Q: What is the target, and where does the binder sit?

A: It is an RWD domain-containing protein from Drosophila, possibly just one domain of it. The site spans helices, strands and loops, mixing hydrophobic side chains with many acidic ones. All structures and outcomes here are a model's predictions, plausible but untested by experiment.

Q: The target sequence is: MAEEELQTYRRCVGLQLEELELLSSIYCAPGELHMLDAGVVADFNEFLEEDKTKAANSLLSHLEYVVKLTLPGKQCVEVRVELPHLYPLLEQARISVHTTLLGKAKEQRLKNDLEQYQSERREEDAEPYIFQLLSWLQEHIEDLLKRPASEFEVLPVASQDPQQPPATHLERMWIYSHHIKSTAKRQELIRQARQLELTGFSRPGKPGIICVEGDSANVHEFWRTIKALRWQKICLVRSEPRQRKRGFEDFSEQLFNAEEGVMNMGQFIRFLEAHGFGYMKSELFGLA

The starting 90-residue minibinder is: SEALREARRIYRKRMRELLEILSDYARKGGDPELPDDVMRAAKRVIAKFYNEMLEVLRRAGYDPDVAAEFKRMLKKLIKAFRRGVGFDPN

Modelled complex:
Amino acid sequence: MAEEELQTYRRCVGLQLEELELLSSIYCAPGELHMLDAGVVADFNEFLEEDKTKAANSLLSHLEYVVKLTLPGKQCVEVRVELPHLYPLLEQARISVHTTLLGKAKEQRLKNDLEQYQSERREEDAEPYIFQLLSWLQEHIEDLLKRPASEFEVLPVASQDPQQPPATHLERMWIYSHHIKSTAKRQELIRQARQLELTGFSRPGKPGIICVEGDSANVHEFWRTIKALRWQKICLVRSEPRQRKRGFEDFSEQLFNAEEGVMNMGQFIRFLEAHGFGYMKSELFGLA
Amino acid sequence: SEALREARRIYRKRMRELLEILSDYARKGGDPELPDDVMRAAKRVIAKFYNEMLEVLRRAGYDPDVAAEFKRMLKKLIKAFRRGVGFDPN
């Protein structure tokens, strides 16, 4: 378990360095790609050396860099990228777009579309995706700039409530944790899920896996509340809005233990498949 | 293999497109202010190649030989790009 976790960190760090090299080769004009702290590259290379006594907690910082995307008319936007240590296998990149070119309505549309873009990446493989994302952003921002802002304005005063009578939508959310062991946290997961009328399961242990489904507002409230607890690492793997049917009747713990609490992967995969969730095995474990 | 043949066909197509973009720029006498337009167009070709090759790789079951060929071709495409826009260190 501990060696398997360390191997995952080493693979992610290696992929991140390869991706940075690719991006530097393409965004190669002076100032086009700028590292916030180039020392992180040295730290990552040291972590990857053959001496395997280094622990994952010796990784102190994330790779962070800014890419300038040039637009027609000598305009540009800056995209800040921060890579959590388990990107791309188990964590998403953190992306901020910094510009004054769009205005408030188009910025909100861009933020929503970016979140959707990243959520869809999990359907393929857990591969690095920053080059694809930057290329998509380039074209998407150019398109937004061409369209009149009126296409994105909120509805008139008579519909100040955002055009959403709070439509109840069934949503399913998948959450990965390196370790769920605290009895208090396990009880809190159950309490919160039941209080919010969510179904699904929690797999305590290493790794910890949580699936919740129910009203979309309640699913997101569950995530907000649970994320605020103290975790070593916890991340949202996938959110599936507008589901037609719950896959579970209640919320319960499911252990899937092999010897000494290690997850029995075959049992877990069969459990996912029995509930129609076989597609999640690559999303949860980065099977490439 | 069929995946490797498809990969090579895609590579030849995208390399030709890239070289045409760079050649058009050189033929027009290279305006210093136009590198941004050329850079954007060339990067779009690289992105199209990248996306197409990821699909080939997926359909090939992530075959290591196809993956290695993809990396080799990508390096060549980027090298041509960097030489054409004047940023290739060697």
């Amino acid at each position: 378990m501990a060696e398997e976790e360390l191997q995952t960190y080493r693979r992610c760090v290696g992929l991140q360095l390869e991706e940075l090299e690719l991006l530097s080769s393409i965004y190669c004009a002076p100032g086009e790609l700028h590292m916030l702290d180039a020392g992180v590259v040295a730290d990552f290379n040291e972590f990857l050396e053959e001496d395997k006594t280094k622990a994952a907690n010796s990784l102190l910082s994330h790779l962070e860099y800014v890419v300038k995307l040039t637009l027609p008319g000598k305009q540009c936007v800056e995209v800040r990228v921060e890579l959590p240590h388990l990107y791309p296998l188990l964590e998403q990149a953190r992306i901020s777009v910094h510009t004054t070119l769009l205005g408030k309505a188009k910025e909100q549309r861009l933020k929503n579309d970016l979140e959707q873009y990243q959520s869809e990446r999990r359907e393929e493989d857990a591969e690095p995706y920053i080059f694809q994302l930057l290329s998509w952003l380039q074209e998407h921002i150019e398109d937004l700039l061409k369209r009149p802002a009126s296409e994105f304005e909120v509805l008139p005063v008579a519909s100040q409530d955002p055009q959403q009578p709070p439509a109840t939508h069934l949503e399913r959310m998948w959450i990965y944790s390196h370790h769920i062991k605290s009895t208090a946290k396990r009880q809190e997961l159950i309490r919160q899920a039941r209080q919010l009328e969510l179904t699904g399961f929690s797999r305590p242990g290493k790794p910890g896996i949580i699936c919740v489904e129910g009203d979309s507002a309640n699913v997101h409230e569950f995530w907000r509340t649970i994320k605020a607890l103290r975790w070593q690492k916890i991340c949202l793997v996938r959110s599936e809005p507008r589901q037609r049917k719950r896959g579970f009747e209640d919320f319960s713990e499911q252990l899937f233990n092999a010897e000494e609490g290690v997850m029995n992967m075959g049992q877990f995969i069969r459990f996912l498949e029995a509930h129609g969730f076989g597609y999640m095995k690559s999303e949860l474990f980065g099977l490439a | 293999s069929e995946a490797l043949r498809e990969a090579r066909r895609i590579y030849r197509k995208r390399m030709r497109e890239l070289l045409e973009i760079l050649s058009d720029y050189a033929r027009k006498g290279g305006d210093p202010e136009l590198p941004d337009d050329v850079m954007r167009a060339a990067k779009r070709v690289i992105a199209k190649f990248y996306n197409e090759m990821l699909e080939v790789l997926r359909r090939a079951g992530y075959d290591p030989d196809v993956a290695a060929e993809f990396k080799r071709m990508l390096k060549k495409l980027i090298k041509a790009f960097r030489r054409g826009v004047g940023f290739d260190p060697n």

How do they meet?

A: The binder's second and third helices and adjoining loops face the target, mainly around its residues 22–32, 70–74 and 125–139.

Q: What do the binder mutations E33D and R40E do?

A: On helix 2, Glu33 forms a salt bridge with target Lys74, while Arg40 hydrogen-bonds to target Thr70 and lies against Leu71 and Pro72. Predicted binding is reduced, so the start remains the reference, the design each step builds on. Asp33 has no lasting partner, and Glu40, despite a hydrogen bond to target Gln138, sits near target Glu32. Charge repulsion probably contributes.

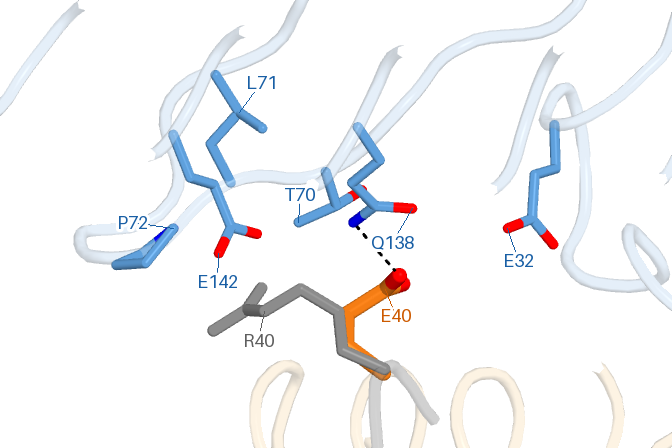
R40E near target Glu32, Thr70 and Gln138, with the old side chain gray, the new orange and target residues blue. In every panel, a dashed line is a polar contact in that particular model; a bond that most other predictions lack is treated as absent in the text.

Q: What about A47Y with Y50K?

A: Both helix 2 residues touch target Phe131, and Tyr50 also meets target Leu22 and Gln132. Computed binding goes down sharply. The binder cannot be placed reliably, so crowding at 47 and lost aromatic packing at 50 are only possibilities.

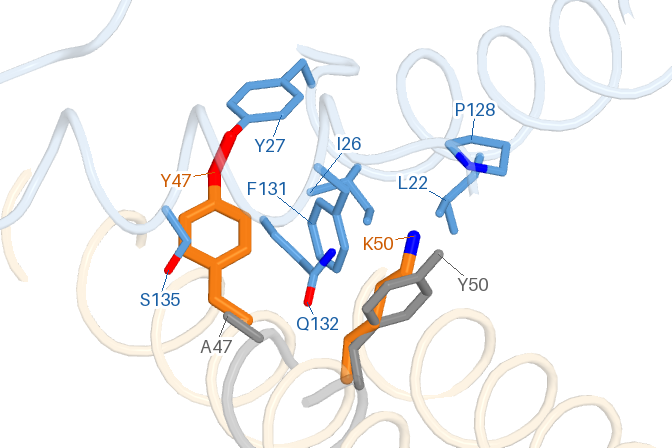
Y50K and A47Y around target Leu22, Phe131 and Gln132.

Q: And K43I with R44W?

A: On helix 2, Lys43 pairs with target Glu32 and rests on Ile26 and Tyr27; Arg44 pairs with target Glu139. This step is predicted to be deleterious. Ile43 keeps the packing and Trp44 leans on Glu139, but both salt bridges disappear, suggesting that the charges matter.

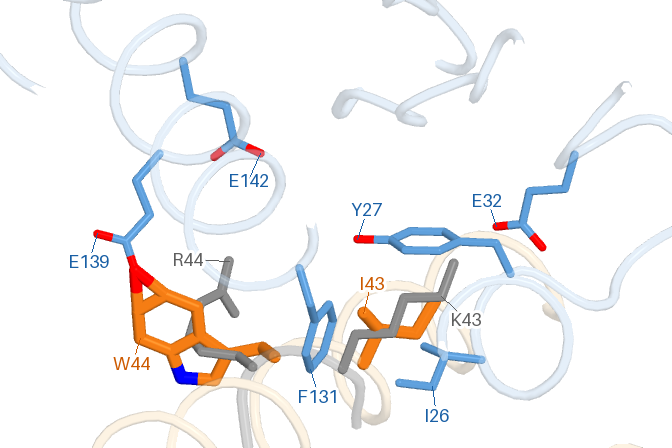
K43I and R44W with target Ile26, Tyr27, Glu32 and Glu139.

Q: How do E33D, M39L and K43R fare?

A: Glu33 and Lys43 hold the salt bridges described, while Met39, between them, grazes target Ala29 and Glu32. Predicted binding is essentially unchanged, and the reference stays. Leu39 makes no steady contact, but Asp33 reaches target Lys74 this time. Arg43 keeps lysine's contacts and hydrogen-bonds to the backbone of target Ile26, so either positive residue seems suitable.

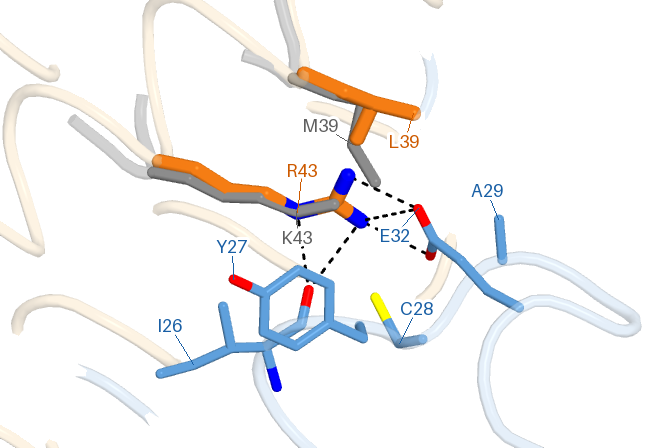
K43R and M39L beside target Ile26, Ala29 and Glu32.

Q: What happens with L19Q and L54M?

A: Leu19, on helix 1, has no stable target contact; Leu54, on helix 2, touches target Gln132. Computed binding goes up, and both mutations enter the reference. Gln19 stays off the interface, while Met54 lies against target Glu127. Flexible methionine may fit better, though neither mutation is tested alone.

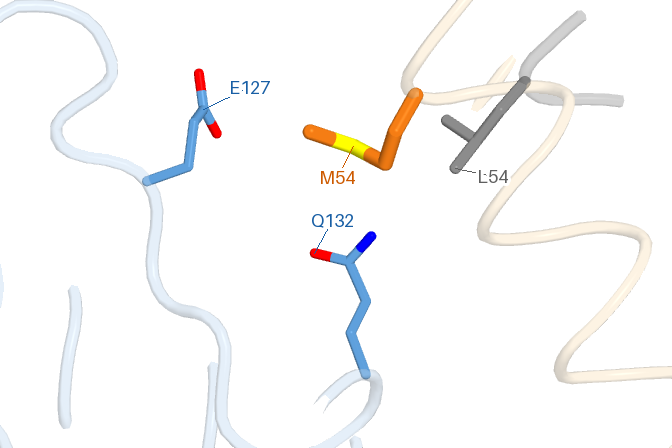
L54M with target Glu127 and Gln132.

Q: What of R40S, R58Y and L74Q?

A: Arg40 now hydrogen-bonds to the backbone of target Leu71. Arg58, on helix 2, brushes target Asp125, and Leu74, on helix 3, contacts target Leu22. The result is a far poorer predicted binder. Ser40 hardly reaches the target, Tyr58 hydrogen-bonds to target Gln232, and binder Arg44 loses its bridge to target Glu139. Gln74 still meets Leu22, where a polar amide is probably a poor match.

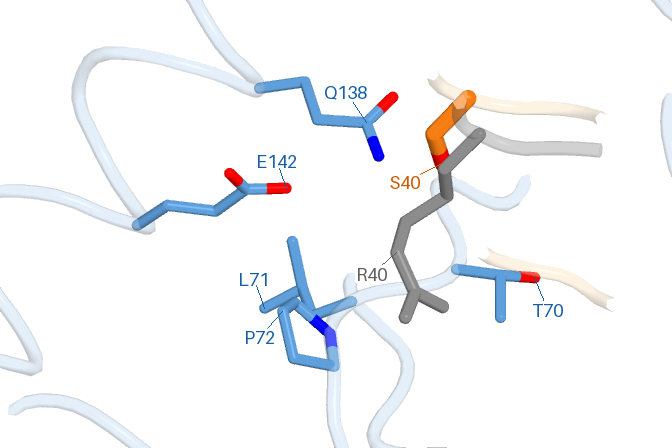
R40S near target Thr70, Leu71 and Gln138.

Q: And M53L with E69L?

A: Neither Met53 on helix 2 nor Glu69 on helix 3 steadily touches the target. The pair is predicted to be neutral and is not kept. Both leucines also stay off the interface, which may explain why.

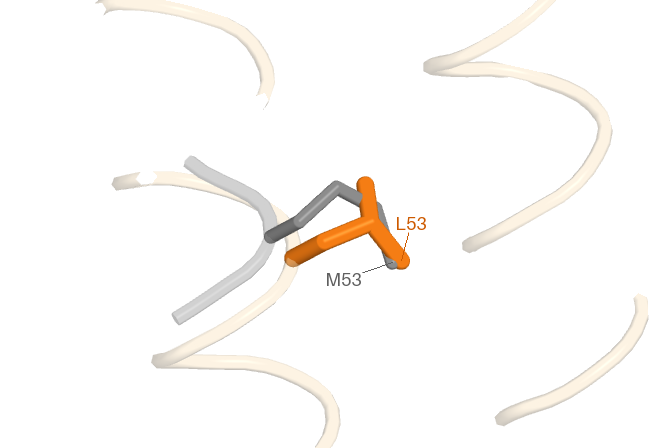
M53L, with no target residue near enough to draw.

Q: How about R40Y and A47M?

A: Arg40 lies along target Leu71 and Pro72, and Ala47 against target Phe131. Predicted binding is greatly reduced. Tyr40 hydrogen-bonds to target Glu142 and Met47 adds contact with target Ser135, while binder Arg44 stops packing against target Glu139. The bulkier replacements may disturb how helix 2 sits.

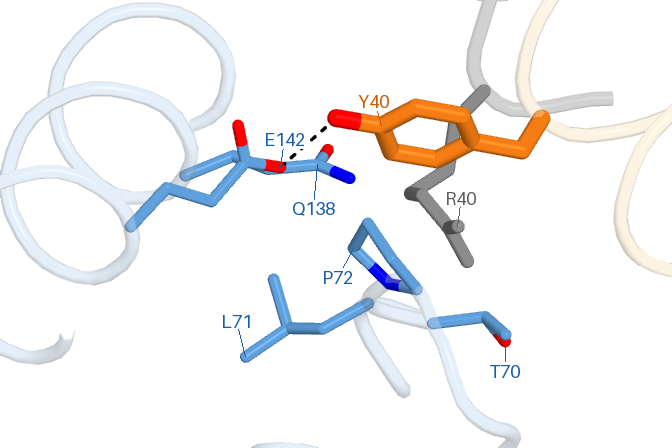
R40Y among target Pro72, Gln138 and Glu142.

Q: What do R40V, Y62H and F87M give?

A: Arg40 has those same contacts; in the binder's loops, Tyr62 touches target Glu127 and Phe87 covers target Cys28, Ala29 and Pro30. Computed binding holds about level, leaving the reference in place. Val40 only skims the target, His62 hydrogen-bonds to target Asp125, and Met87 retains Cys28 and Ala29. Arginine thus seems dispensable at 40, unless the other mutations compensate.

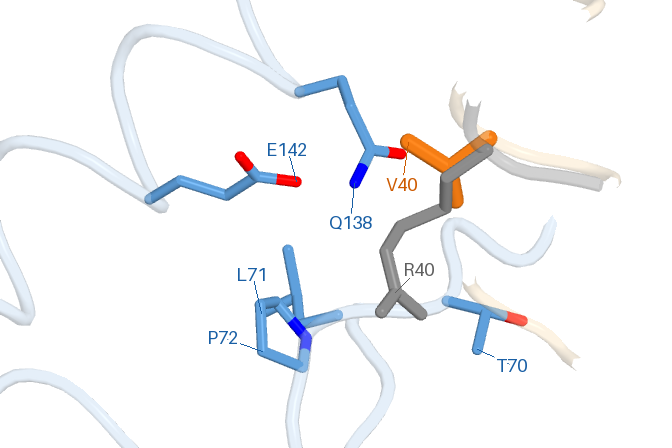
R40V near target Thr70, Gln138 and Glu142.

Q: And R59H, L74P and I78Y?

A: Arg59, on helix 2, has no steady partner. On helix 3, Leu74 meets target Leu22 and Ile78 meets target Ser25 and Ile26. This design is far inferior by the score. His59 remains unengaged, Pro74 loses Leu22, and Tyr78 keeps only Ile26, which binder Phe81 no longer touches. Proline probably distorts the helix, and tyrosine may crowd its neighbors.

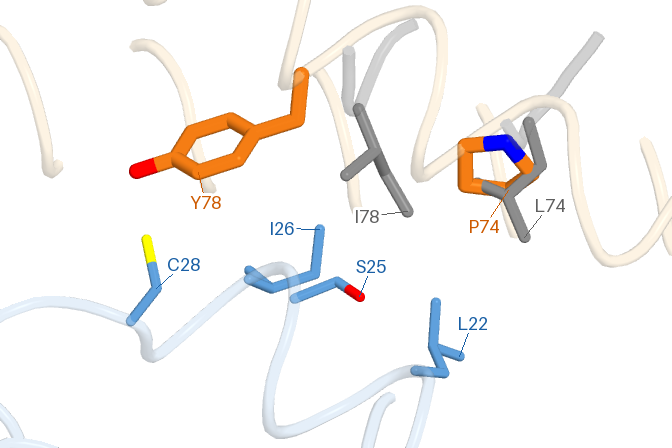
I78Y and L74P opposite target Leu22, Ser25 and Ile26.

Q: What about M39L with I78V?

A: Met39 grazes target Glu32, and Ile78 rests on target Ser25 and Ile26. The step is predicted to be neutral and is not carried forward. Leu39 lacks a steady contact, and binder Lys71 gains a salt bridge to target Glu18. Val78 preserves both contacts, so a smaller branched side chain apparently suffices.

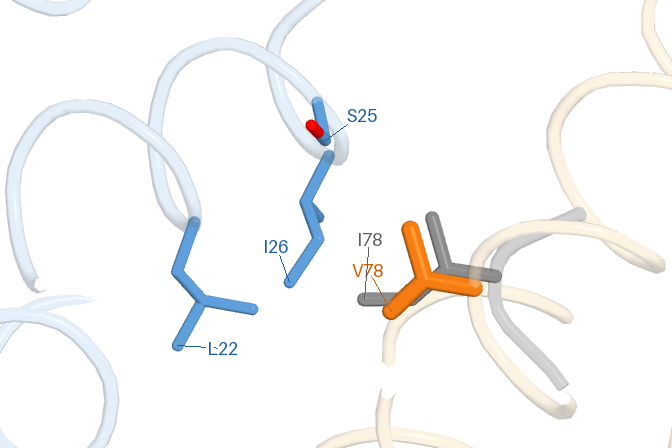
I78V beside target Ser25 and Ile26.

Q: How do R44E and I46A turn out?

A: Arg44 bridges to target Glu139 and Glu142, and nearby Ile46 touches target Phe131. Computed binding goes down steeply. Glu44 puts a negative charge beside Glu139, likely turning attraction into repulsion. Ala46 still meets Phe131, though with less surface to offer.

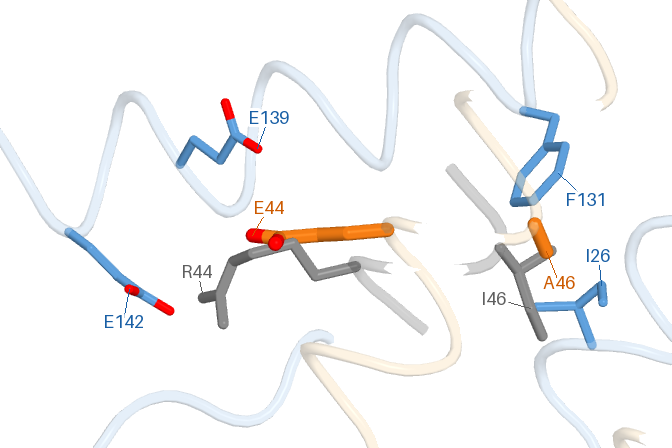
R44E and I46A with target Phe131, Glu139 and Glu142.

Q: And D36S, A47D and M54A?

A: These helix 2 residues contact target Thr70, Phe131 and Glu127, respectively. The combination is predicted to be strongly deleterious. Ser36 scarcely reaches Thr70, Asp47 trades Phe131 for target Ser135, and Ala54 loses contact. A carboxylate probably suits the aromatic patch poorly, but all three mutations may contribute.

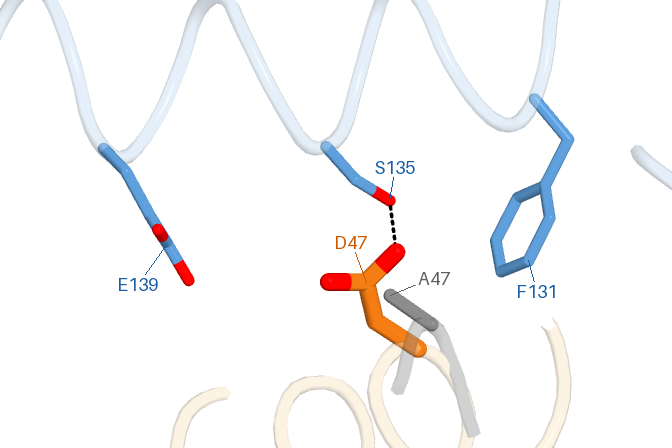
A47D near target Phe131 and Ser135.

Q: What follows from R44K and Y50V?

A: Arg44 pairs with target Glu139 and Glu142, while Tyr50 spans target Leu22, Phe131 and Gln132. This is a poorer predicted binder. Lys44 merely brushes Glu139, Val50 misses Leu22, and binder Asn51 loses its hydrogen bond to Gln132. Shorter reach may matter at either position.

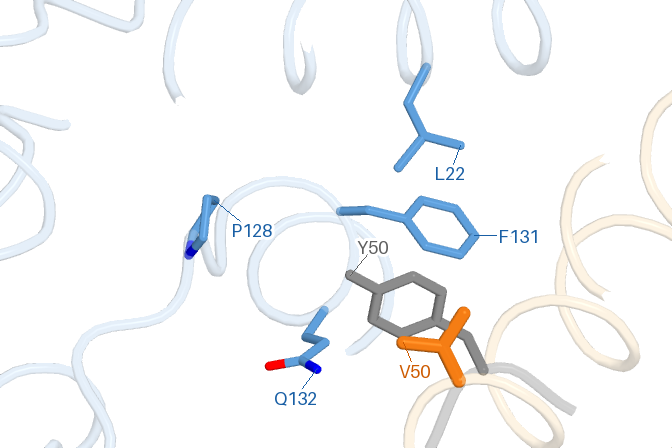
Y50V with target Leu22, Phe131 and Gln132.

Q: What about P35L, M53L and M73L?

A: Pro35 and Met53 on helix 2 and Met73 on helix 3 have no steady target contacts. Predicted binding is improved, and this becomes the reference. The leucines make no steady contacts either, but binder Met39 now meets target Ala29, while Arg58 gains a salt bridge and Tyr62 a hydrogen bond to target Glu127. The effect seems indirect: removing proline may steady helix 2, though that mutation is not isolated.

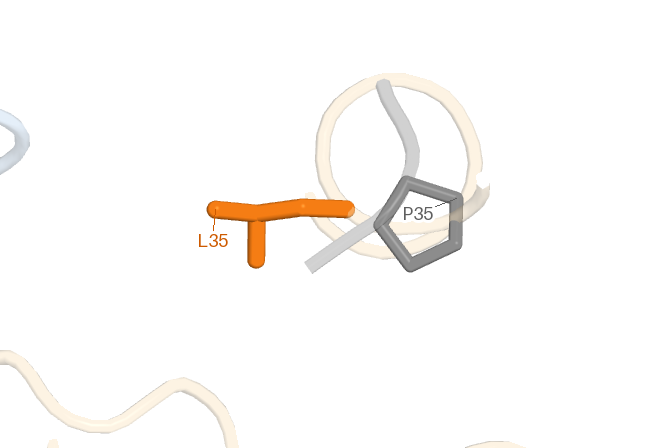
P35L, with no target residue within drawing range.

Q: And R40W with I78W?

A: Arg40 contacts target Leu71 and Pro72, and Ile78 target Ser25 and Ile26. Predicted binding is severely reduced. No reliable arrangement of the complex emerges, so contacts cannot explain it, but the tryptophans may be too large.

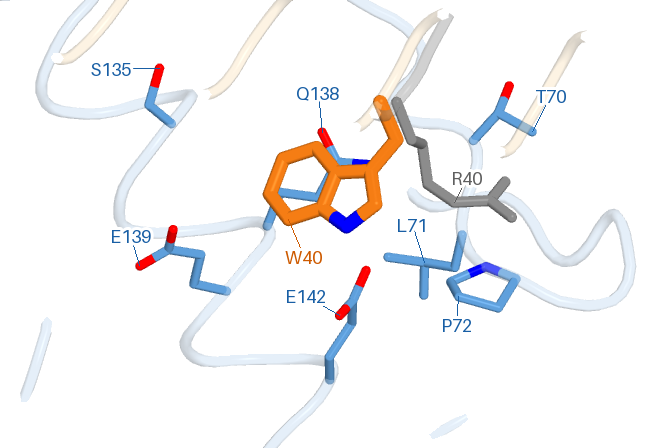
R40W near target Leu71, Pro72 and Gln138.

Q: Which design is best overall?

A: The one carrying L19Q, P35L, M53L, L54M and M73L, a far better predicted binder than the start, with a confidently modelled interface: SEALREARRIYRKRMRELQEILSDYARKGGDPELLDDVMRAAKRVIAKFYNELMEVLRRAGYDPDVAAEFKRLLKKLIKAFRRGVGFDPN

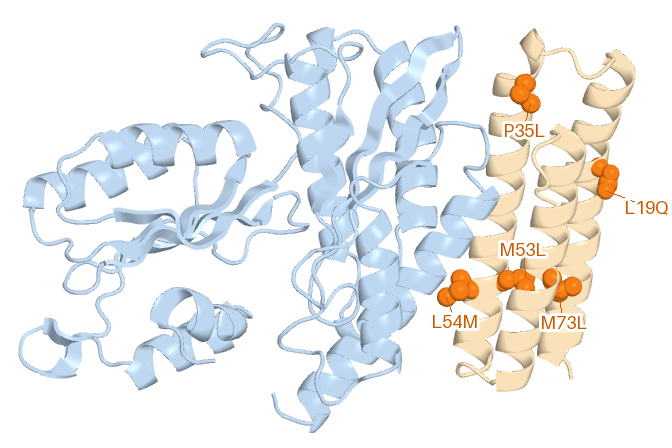
The final complex, target pale blue and binder pale orange, with mutated side chains as orange spheres.

Q: What does this target want from a binder?

A: The predictions favor a hydrophobic center: binder Ile46, a small Ala47 and an aromatic Tyr50 against target Phe131, Leu74 against target Leu22, and isoleucine or valine at 78 against target Ile26. Around it, they favor positive side chains facing target acids: lysine or arginine at 43 for Glu32, and arginine at 44 for Glu139 and Glu142. Residues off the interface may help by supporting the helices.

They disfavor designs with acids at 40, 44 or 47, bulky aromatics at 40, 47 or 78, and proline or glutamine at 74. Because the mutations come in groups, each of these preferences remains an inference.